# Tuning a minibinder against a Deinococcus TetR/AcrR regulator

The target is a TetR/AcrR family transcriptional regulator from Deinococcus. Its binding site spans several helices and loops, mixing exposed tyrosines and leucines with charged side chains and accessible backbone.

Target sequence: MRSKRTQIITAALRRFRTFGVCGTTLQDVAEASQVPLGNLYYYFKTRDDLVLAVLEECERELTLLLTRLAPLPPTAWLAGYFEWLLADPEVAVQLGCPFGALATELRALGHPAAPRAADIVHTYLRAVRTHAESLNLPAGTGDDVFLTVQGAYVVSRVSGDAALFRASIERLRIRTLGA

Starting binder, 68 residues: DDDDEDDEEIRAHLREHLEKQIAKLKELTRELTEALADGDASEAEIRRLRYKISSAQDDIAGLVEYLA

The predicted pose of the binder on its target:
């Protein structure tokens, strides 16, 4: 059974990815997490405190992914990455990119956590770039892989179309790794 | 009985937090008013102050509803 702190952070991350930071109150998170608001205040005094905790969770999830893939040589690393993307296209459509979720909104708000959100996106980009550049592929392929994945999230989410997401990632895998 | 005292202890802490948030909102409102009147503040600073005010208002509303 997960801790109440983890329950709150998980619910908050889902709310923020769905409705944005400005579209989410601590009451909304209490309801979504099924943790009474009084107990929630024990962990988080303000919405901004919760935003920081959610970004920390995003960092942790990215670290877990990258650590799992790290032992693999570059071709297998990218194959594992594409398999991770394809694991649940319905979630991809509902929530978008798990690691870049808040960055645009926080930057637009001038939020003090915006640099931290940007660092998450850049860490993710660098990992994809590094492994793609270890293959004998044209310069810029790693950035193109990353940007194609981000485009797939955006368009599939707007369209409500998980098949579009899946097909886009499958074509990218073929283009990057071959048949 | 022990549940009643724990709940009242939580409510007492939240009333203190509510007072702090109200004081924070008053200070932020004063800062925004001065920034708008003076004209020297950047658009980024104004946007940040407006966000902080909105966030404090949302926090206060939630606390008031819970404590009512």
């Amino acid at each position: 059974m997960r801790s109440k702190r983890t329950q709150i952070i998980t619910a908050a991350l889902r709310r923020f990815r769905t409705f944005g930071v400005c579209g989410t109150t601590l009451q909304d998170v209490a309801e979504a997490s099924q943790v009474p608001l009084g107990n929630l205040y024990y962990y988080f005094k303000t919405r901004d405190d919760l935003v920081l905790a959610v970004l920390e969770e995003c960092e942790r999830e990215l670290t877990l992914l990258l650590t799992r893939l790290a032992p693999l040589p570059p071709t297998a690393w990218l194959a594992g990455y594409f398999e991770w993307l394809l694991a649940d296209p319905e979630v991809a459509v509902q929530l978008g990119c798990p690691f870049g979720a808040l960055a645009t909104e926080l930057r637009a708000l001038g939020h003090p956590a915006a640099p931290r959100a940007a660092d998450i996106v850049h860490t993710y980009l660098r990992a994809v770039r590094t492994h793609a550049e270890s293959l004998n592929l044209p310069a810029g392929t790693g950035d193109d892989v990353f940007l194609t994945v981000q485009g797939a999230y955006v368009v599939s989410r707007v369209s409500g179309d998980a098949a579009l997401f899946r097909a886009s990632i499958e074509r990218l895998r073929i283009r990057t790794l071959g048949a | 009985d022990d549940d009643d005292e724990d709940d009242e202890e939580i409510r007492a802490h939240l009333r203190e937090h509510l007072e702090k948030q109200i004081a924070k909102l008053k200070e932020l409102t004063r800062e925004l008013t001065e920034a708008l009147a003076d004209g020297d503040a950047s658009e980024a600073e104004i946007r940040r102050l407006r966000y902080k005010i909105s966030s404090a208002q949302d926090d206060i509303a939630g606390l008031v509803e819970y404590l009512a």

None of these binders has been made or tested, so all structures and binding outcomes are computed.

At the start, the binder's first helix lays I10, L14 and H17 against target G38, Y41 and K45. On its second helix, Y51 nestles among target C22, D48, L109 and H111, while D58 forms a salt bridge with target R47. Each trial mutates the best binder so far, called the working design.

## Trial 1: D1S, E31Q, Y66W

Would this variant bind better or worse than the starting design?

Prediction: Worse, so the starting design stays.

Binder D1 and E31 have no steady contacts, while Y66 rests against target L37 and G38. Tryptophan may be too bulky there, but the variant cannot be placed reliably on the target, leaving the cause uncertain.

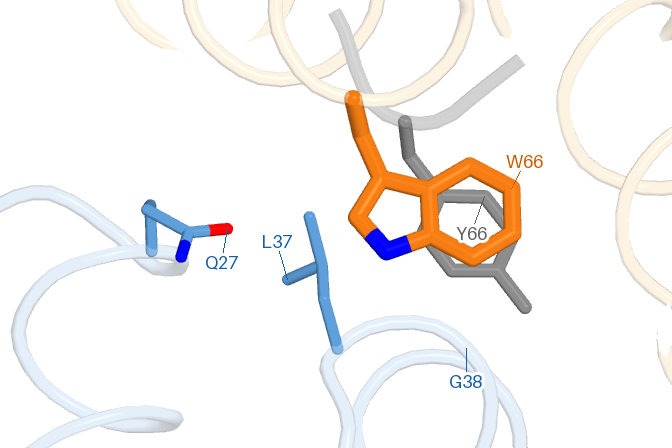
Y66W near target Q27, L37 and G38, with the old side chain gray, the new one orange and target residues blue. Here and below, any dashes link polar atoms that lie close in one sampled model; the discussion ignores those that don't recur across predictions.

## Trial 2: G62D, V64T

Would the binder do better or worse after G62D and V64T?

Prediction: Neither; binding should be similar, and both mutations are dropped.

Binder G62 only grazes target L37 and Y41. Aspartate adds hydrogen bonds to the backbone of target L26 and Q27, perhaps offset by the cost of shedding water. Binder position 64 stays off the interface.

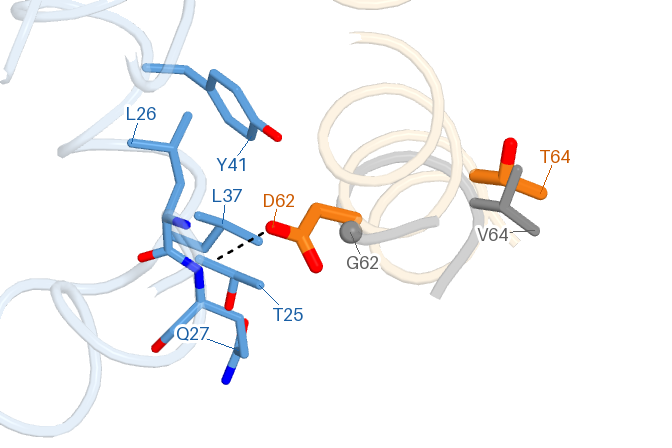
G62D and V64T, with target L26, Q27, L37 and Y41.

## Trial 3: D2P, R48F, G62D

What is the net effect of these three mutations?

Prediction: A gain in binding. All three join the working design.

Binder R48 merely brushes the target, whereas F48 lies against the G110, H111 and P112 loop and shares a backbone hydrogen bond with target L109. A flat ring plausibly suits those histidine and proline surfaces. However, binder P2 also gains contact with target N39 and Y42, and binder D62 bonds to target Q27's backbone, so the credit cannot be assigned.

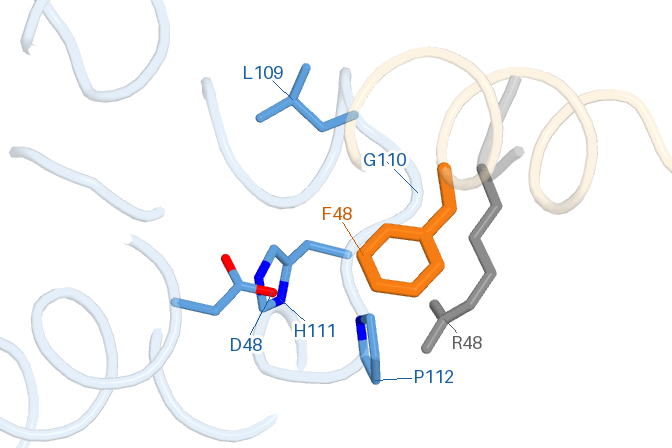
R48F beside target L109, G110, H111 and P112.

## Trial 4: I10V, S42T, D58E

Is this variant a stronger or weaker candidate?

Prediction: Weaker, it seems, and it is set aside.

Shortening binder I10 loosens its contact with target G38. Binder E58 preserves aspartate's contacts with target T25 and R47, and binder position 42 stays clear. The looser fit may matter, though binder H13 gains contact with target Y42.

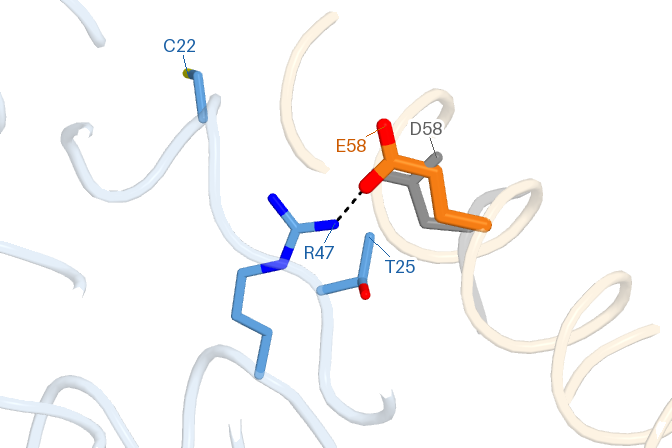
D58E with target C22, T25 and R47.

## Trial 5: L14N, F48R, S54Q

Is binding worse or better with these mutations?

Prediction: Far worse. None is kept.

In the working design, binder L14 leans on target Y41, F48 covers the target's H111 loop, and S54 skims target R47. The variant has no dependable bound structure. Losing the aromatic ring is a plausible cause, but it is not isolated.

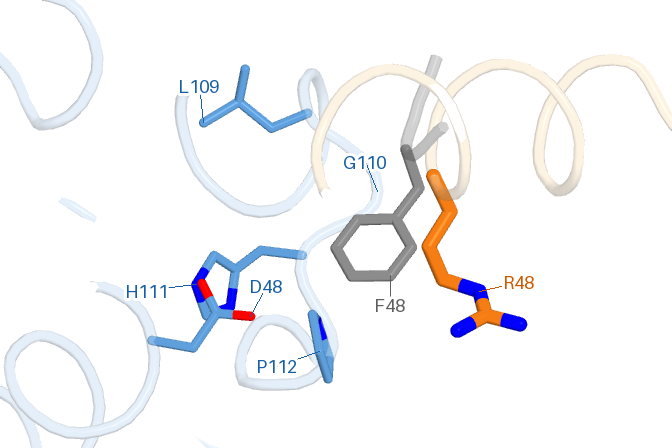
F48R beside target L109, G110, H111 and P112.

## Trial 6: D3E, Q21P, L63F

Would this variant bind better or worse than the working design?

Prediction: Worse, so the working design stands.

Binder E3 gains a hydrogen bond to target Y43, and F63 reaches target L37 as well as Y41. But binder H17 loses its hold on target Y41 and K45. Proline, one turn away, may distort the first helix.

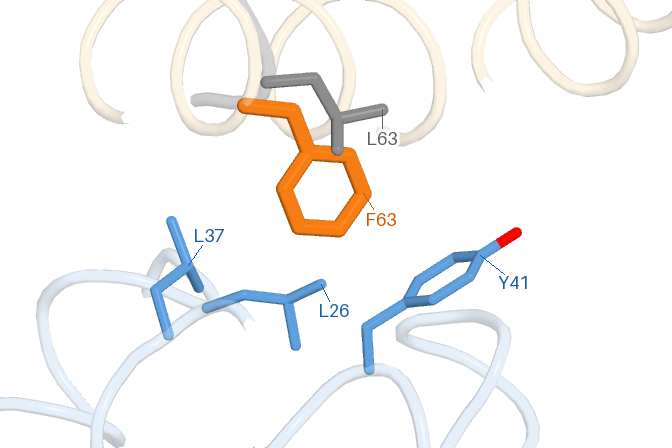
L63F with target L26, L37 and Y41.

## Trial 7: R47T, Y66I

Does binding get better or worse after R47T and Y66I?

Prediction: Neither; it should be similar. The pair is not kept.

Binder position 47 trades a hydrogen bond to target A108's backbone for contact with L109. Binder I66 keeps target L37 but loses G38. Contacts come and go elsewhere too, apparently balancing out.

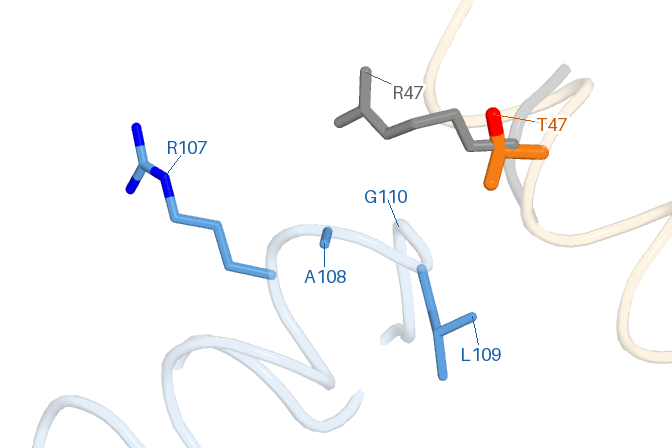
Binder R47T near target R107, A108, L109 and G110.

## Trial 8: R47W, D59W, L63I

What do these mutations do to binding overall?

Prediction: A large net loss, and all are discarded.

No reliable complex emerges. Binder D59 sits close to target L26, Y41 and K45 through R47, where tryptophan may not fit. The other mutations put the binder's bond to target A108 and its contact with target Y41 at risk.

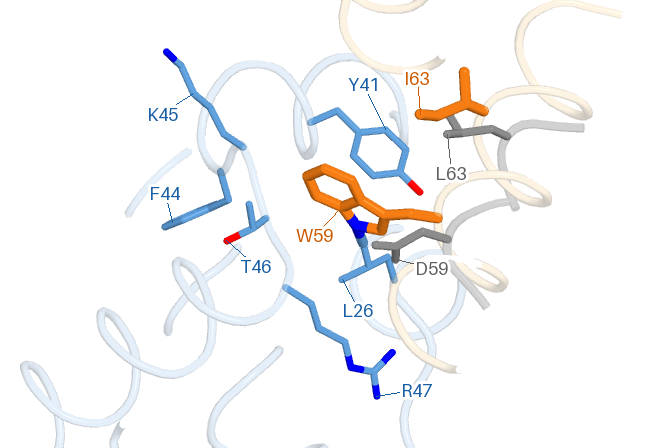
D59W and L63I with target L26, Y41, K45, T46 and R47.

## Trial 9: E5P, D58E, D59V

Would these mutations make a stronger or weaker candidate?

Prediction: Stronger, it seems. All three carry forward.

Binder P5 meets target Y42, where E5 had no steady partner. Binder E58 keeps the salt bridge to target R47 and reaches L26's backbone, while binder V59 replaces a loosely held charge with a nonpolar contact on target Y41. D58E also appears in the losing trial 4, so its value may depend on its neighbors.

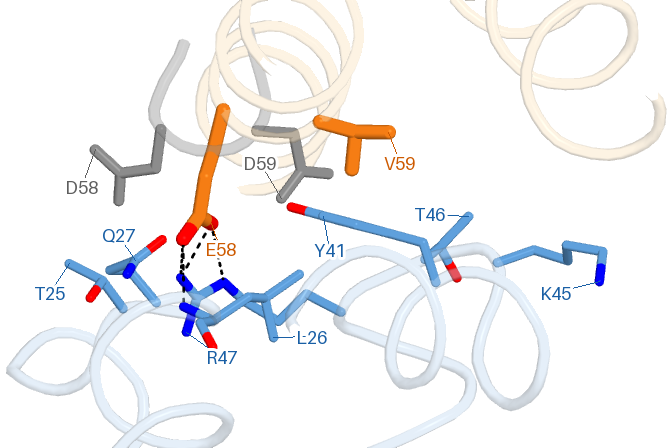
D58E and D59V with target L26, Y41 and R47.

## Trial 10: H17N

Is binding worse or better with H17N?

Prediction: Better, and N17 is kept.

Like histidine, asparagine touches target K45 and hydrogen-bonds to its backbone. Binder H13 actually loses its contacts with that lysine. The smaller side chain may fit more comfortably, but the contacts do not explain the gain.

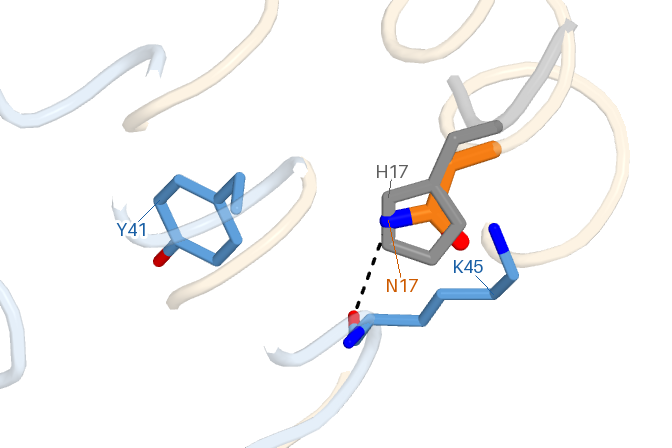
H17N beside target Y41 and K45.

## Trial 11: N17H, F48R

Would this pair bind better or worse than the working design?

Prediction: Far worse, so N17 and F48 remain.

Binder H17 still holds target K45, though it undoes the previous gain. Binder R48 gives up the bond to target L109 and the snug fit along the loop, only grazing G110. That probably adds to the loss, echoing trial 5.

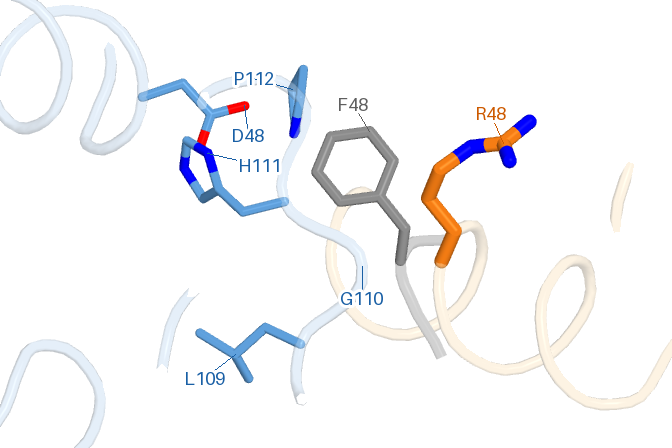
F48R with target D48 and L109 through P112.

## Trial 12: L14N, Y66V

Would the binder fare better or worse after L14N and Y66V?

Prediction: Better. Both enter the working design.

Binder position 14 exchanges contact with target Y41 for a hydrogen bond to G38's backbone. Binder V66 touches target L37 and G38, where tyrosine by now reaches only G38. Either could drive the gain, and L14N's presence here suggests it is not the main problem in trial 5.

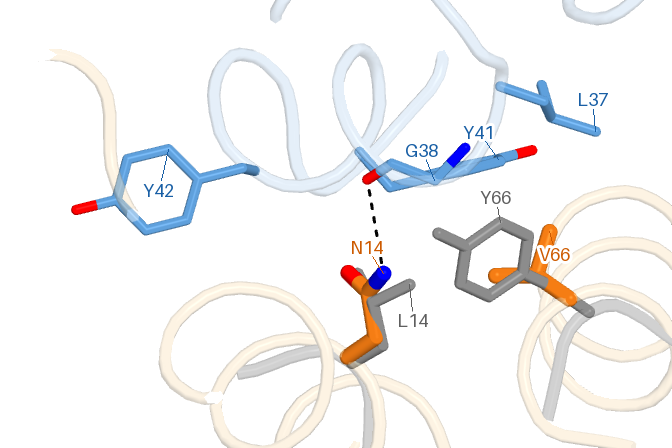
L14N and Y66V with target L37, G38, Y41 and Y42.

## Trial 13: I10V

What is the net effect of I10V alone?

Prediction: No net effect, and I10 stays.

Both side chains sit against target N39 and Y42, so isoleucine's extra carbon seems dispensable in this setting.

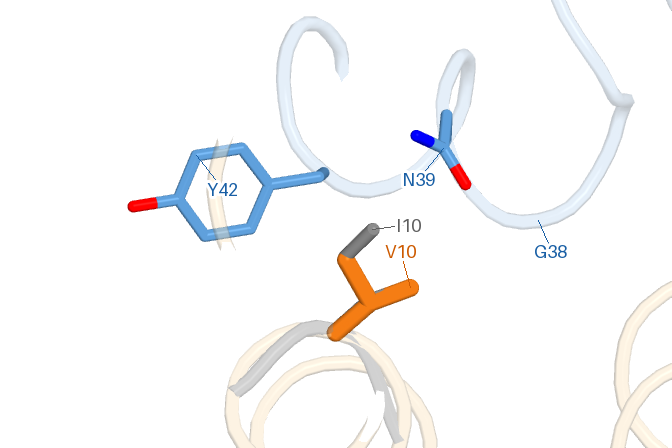
I10V near target G38, N39 and Y42.

## Trial 14: D62W

Is the D62W variant a stronger or weaker candidate?

Prediction: Much weaker, it seems. D62 is retained.

Binder D62 now tucks against target L37 and Y41, hydrogen-bonding to the tyrosine. With tryptophan, no trustworthy bound arrangement appears. The large ring probably crowds this spot and sacrifices the bond.

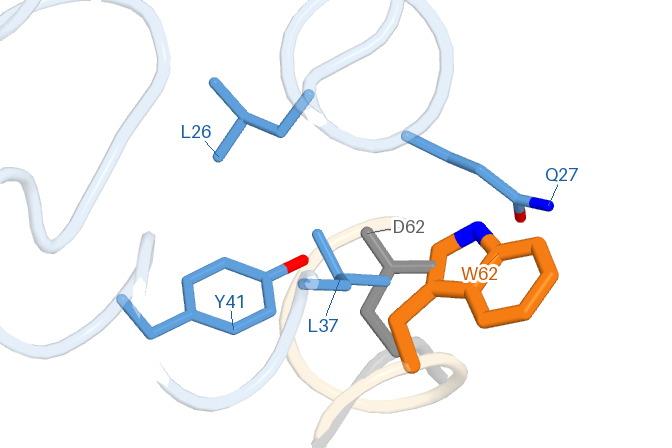
D62W with target L26, Q27, L37 and Y41.

## Trial 15: T29Q

Is binding worse or better with T29Q?

Prediction: Neither; it is essentially unchanged, so T29 stays.

Neither side chain at this position on the binder's first helix makes steady contact with the target.

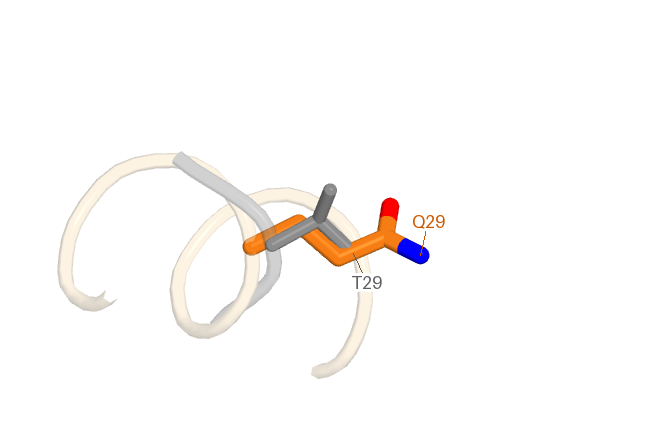
T29Q, with no target residue close enough to draw.

## The final design

The best design comes from trial 12 and is predicted to bind far better than the start. It carries D2P, E5P, L14N, H17N, R48F, D58E, D59V, G62D and Y66V.

Final sequence: DPDDPDDEEIRAHNRENLEKQIAKLKELTRELTEALADGDASEAEIRFLRYKISSAQEVIADLVEVLA

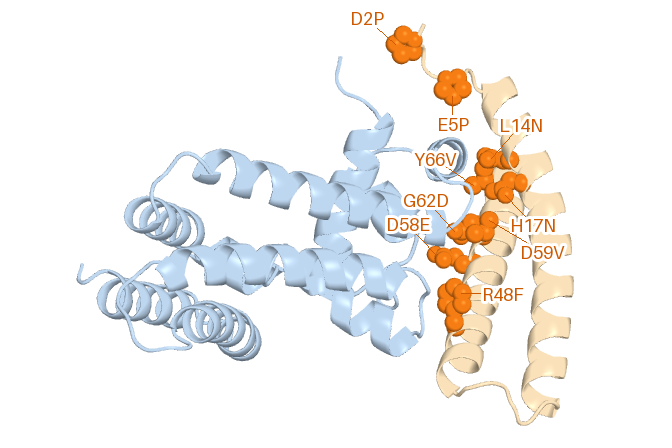
The final complex, with the target pale blue, the binder pale orange and side chains that differ from the start as orange spheres.

## What this target wants

Along the binder's second helix, the predictions favor aromatic F48 and Y51 by target L109 and H111, and an acid at 58 facing target R47. Modest nonpolar side chains at binder 59, 63 and 66 cover target Y41 and L37, with a small hydrogen-bonding aspartate at binder 62.

On the first helix, they favor asparagines at 14 and 17 for the backbone of target G38 and K45. Binder P5 and either isoleucine or valine at 10 cover target Y42. Only H17N shows a predicted gain on its own; the other gains come in combinations.

The predictions argue against tryptophan at binder 62 and, less directly, arginine at 48, tryptophan at 59 or 66, and proline within the first helix.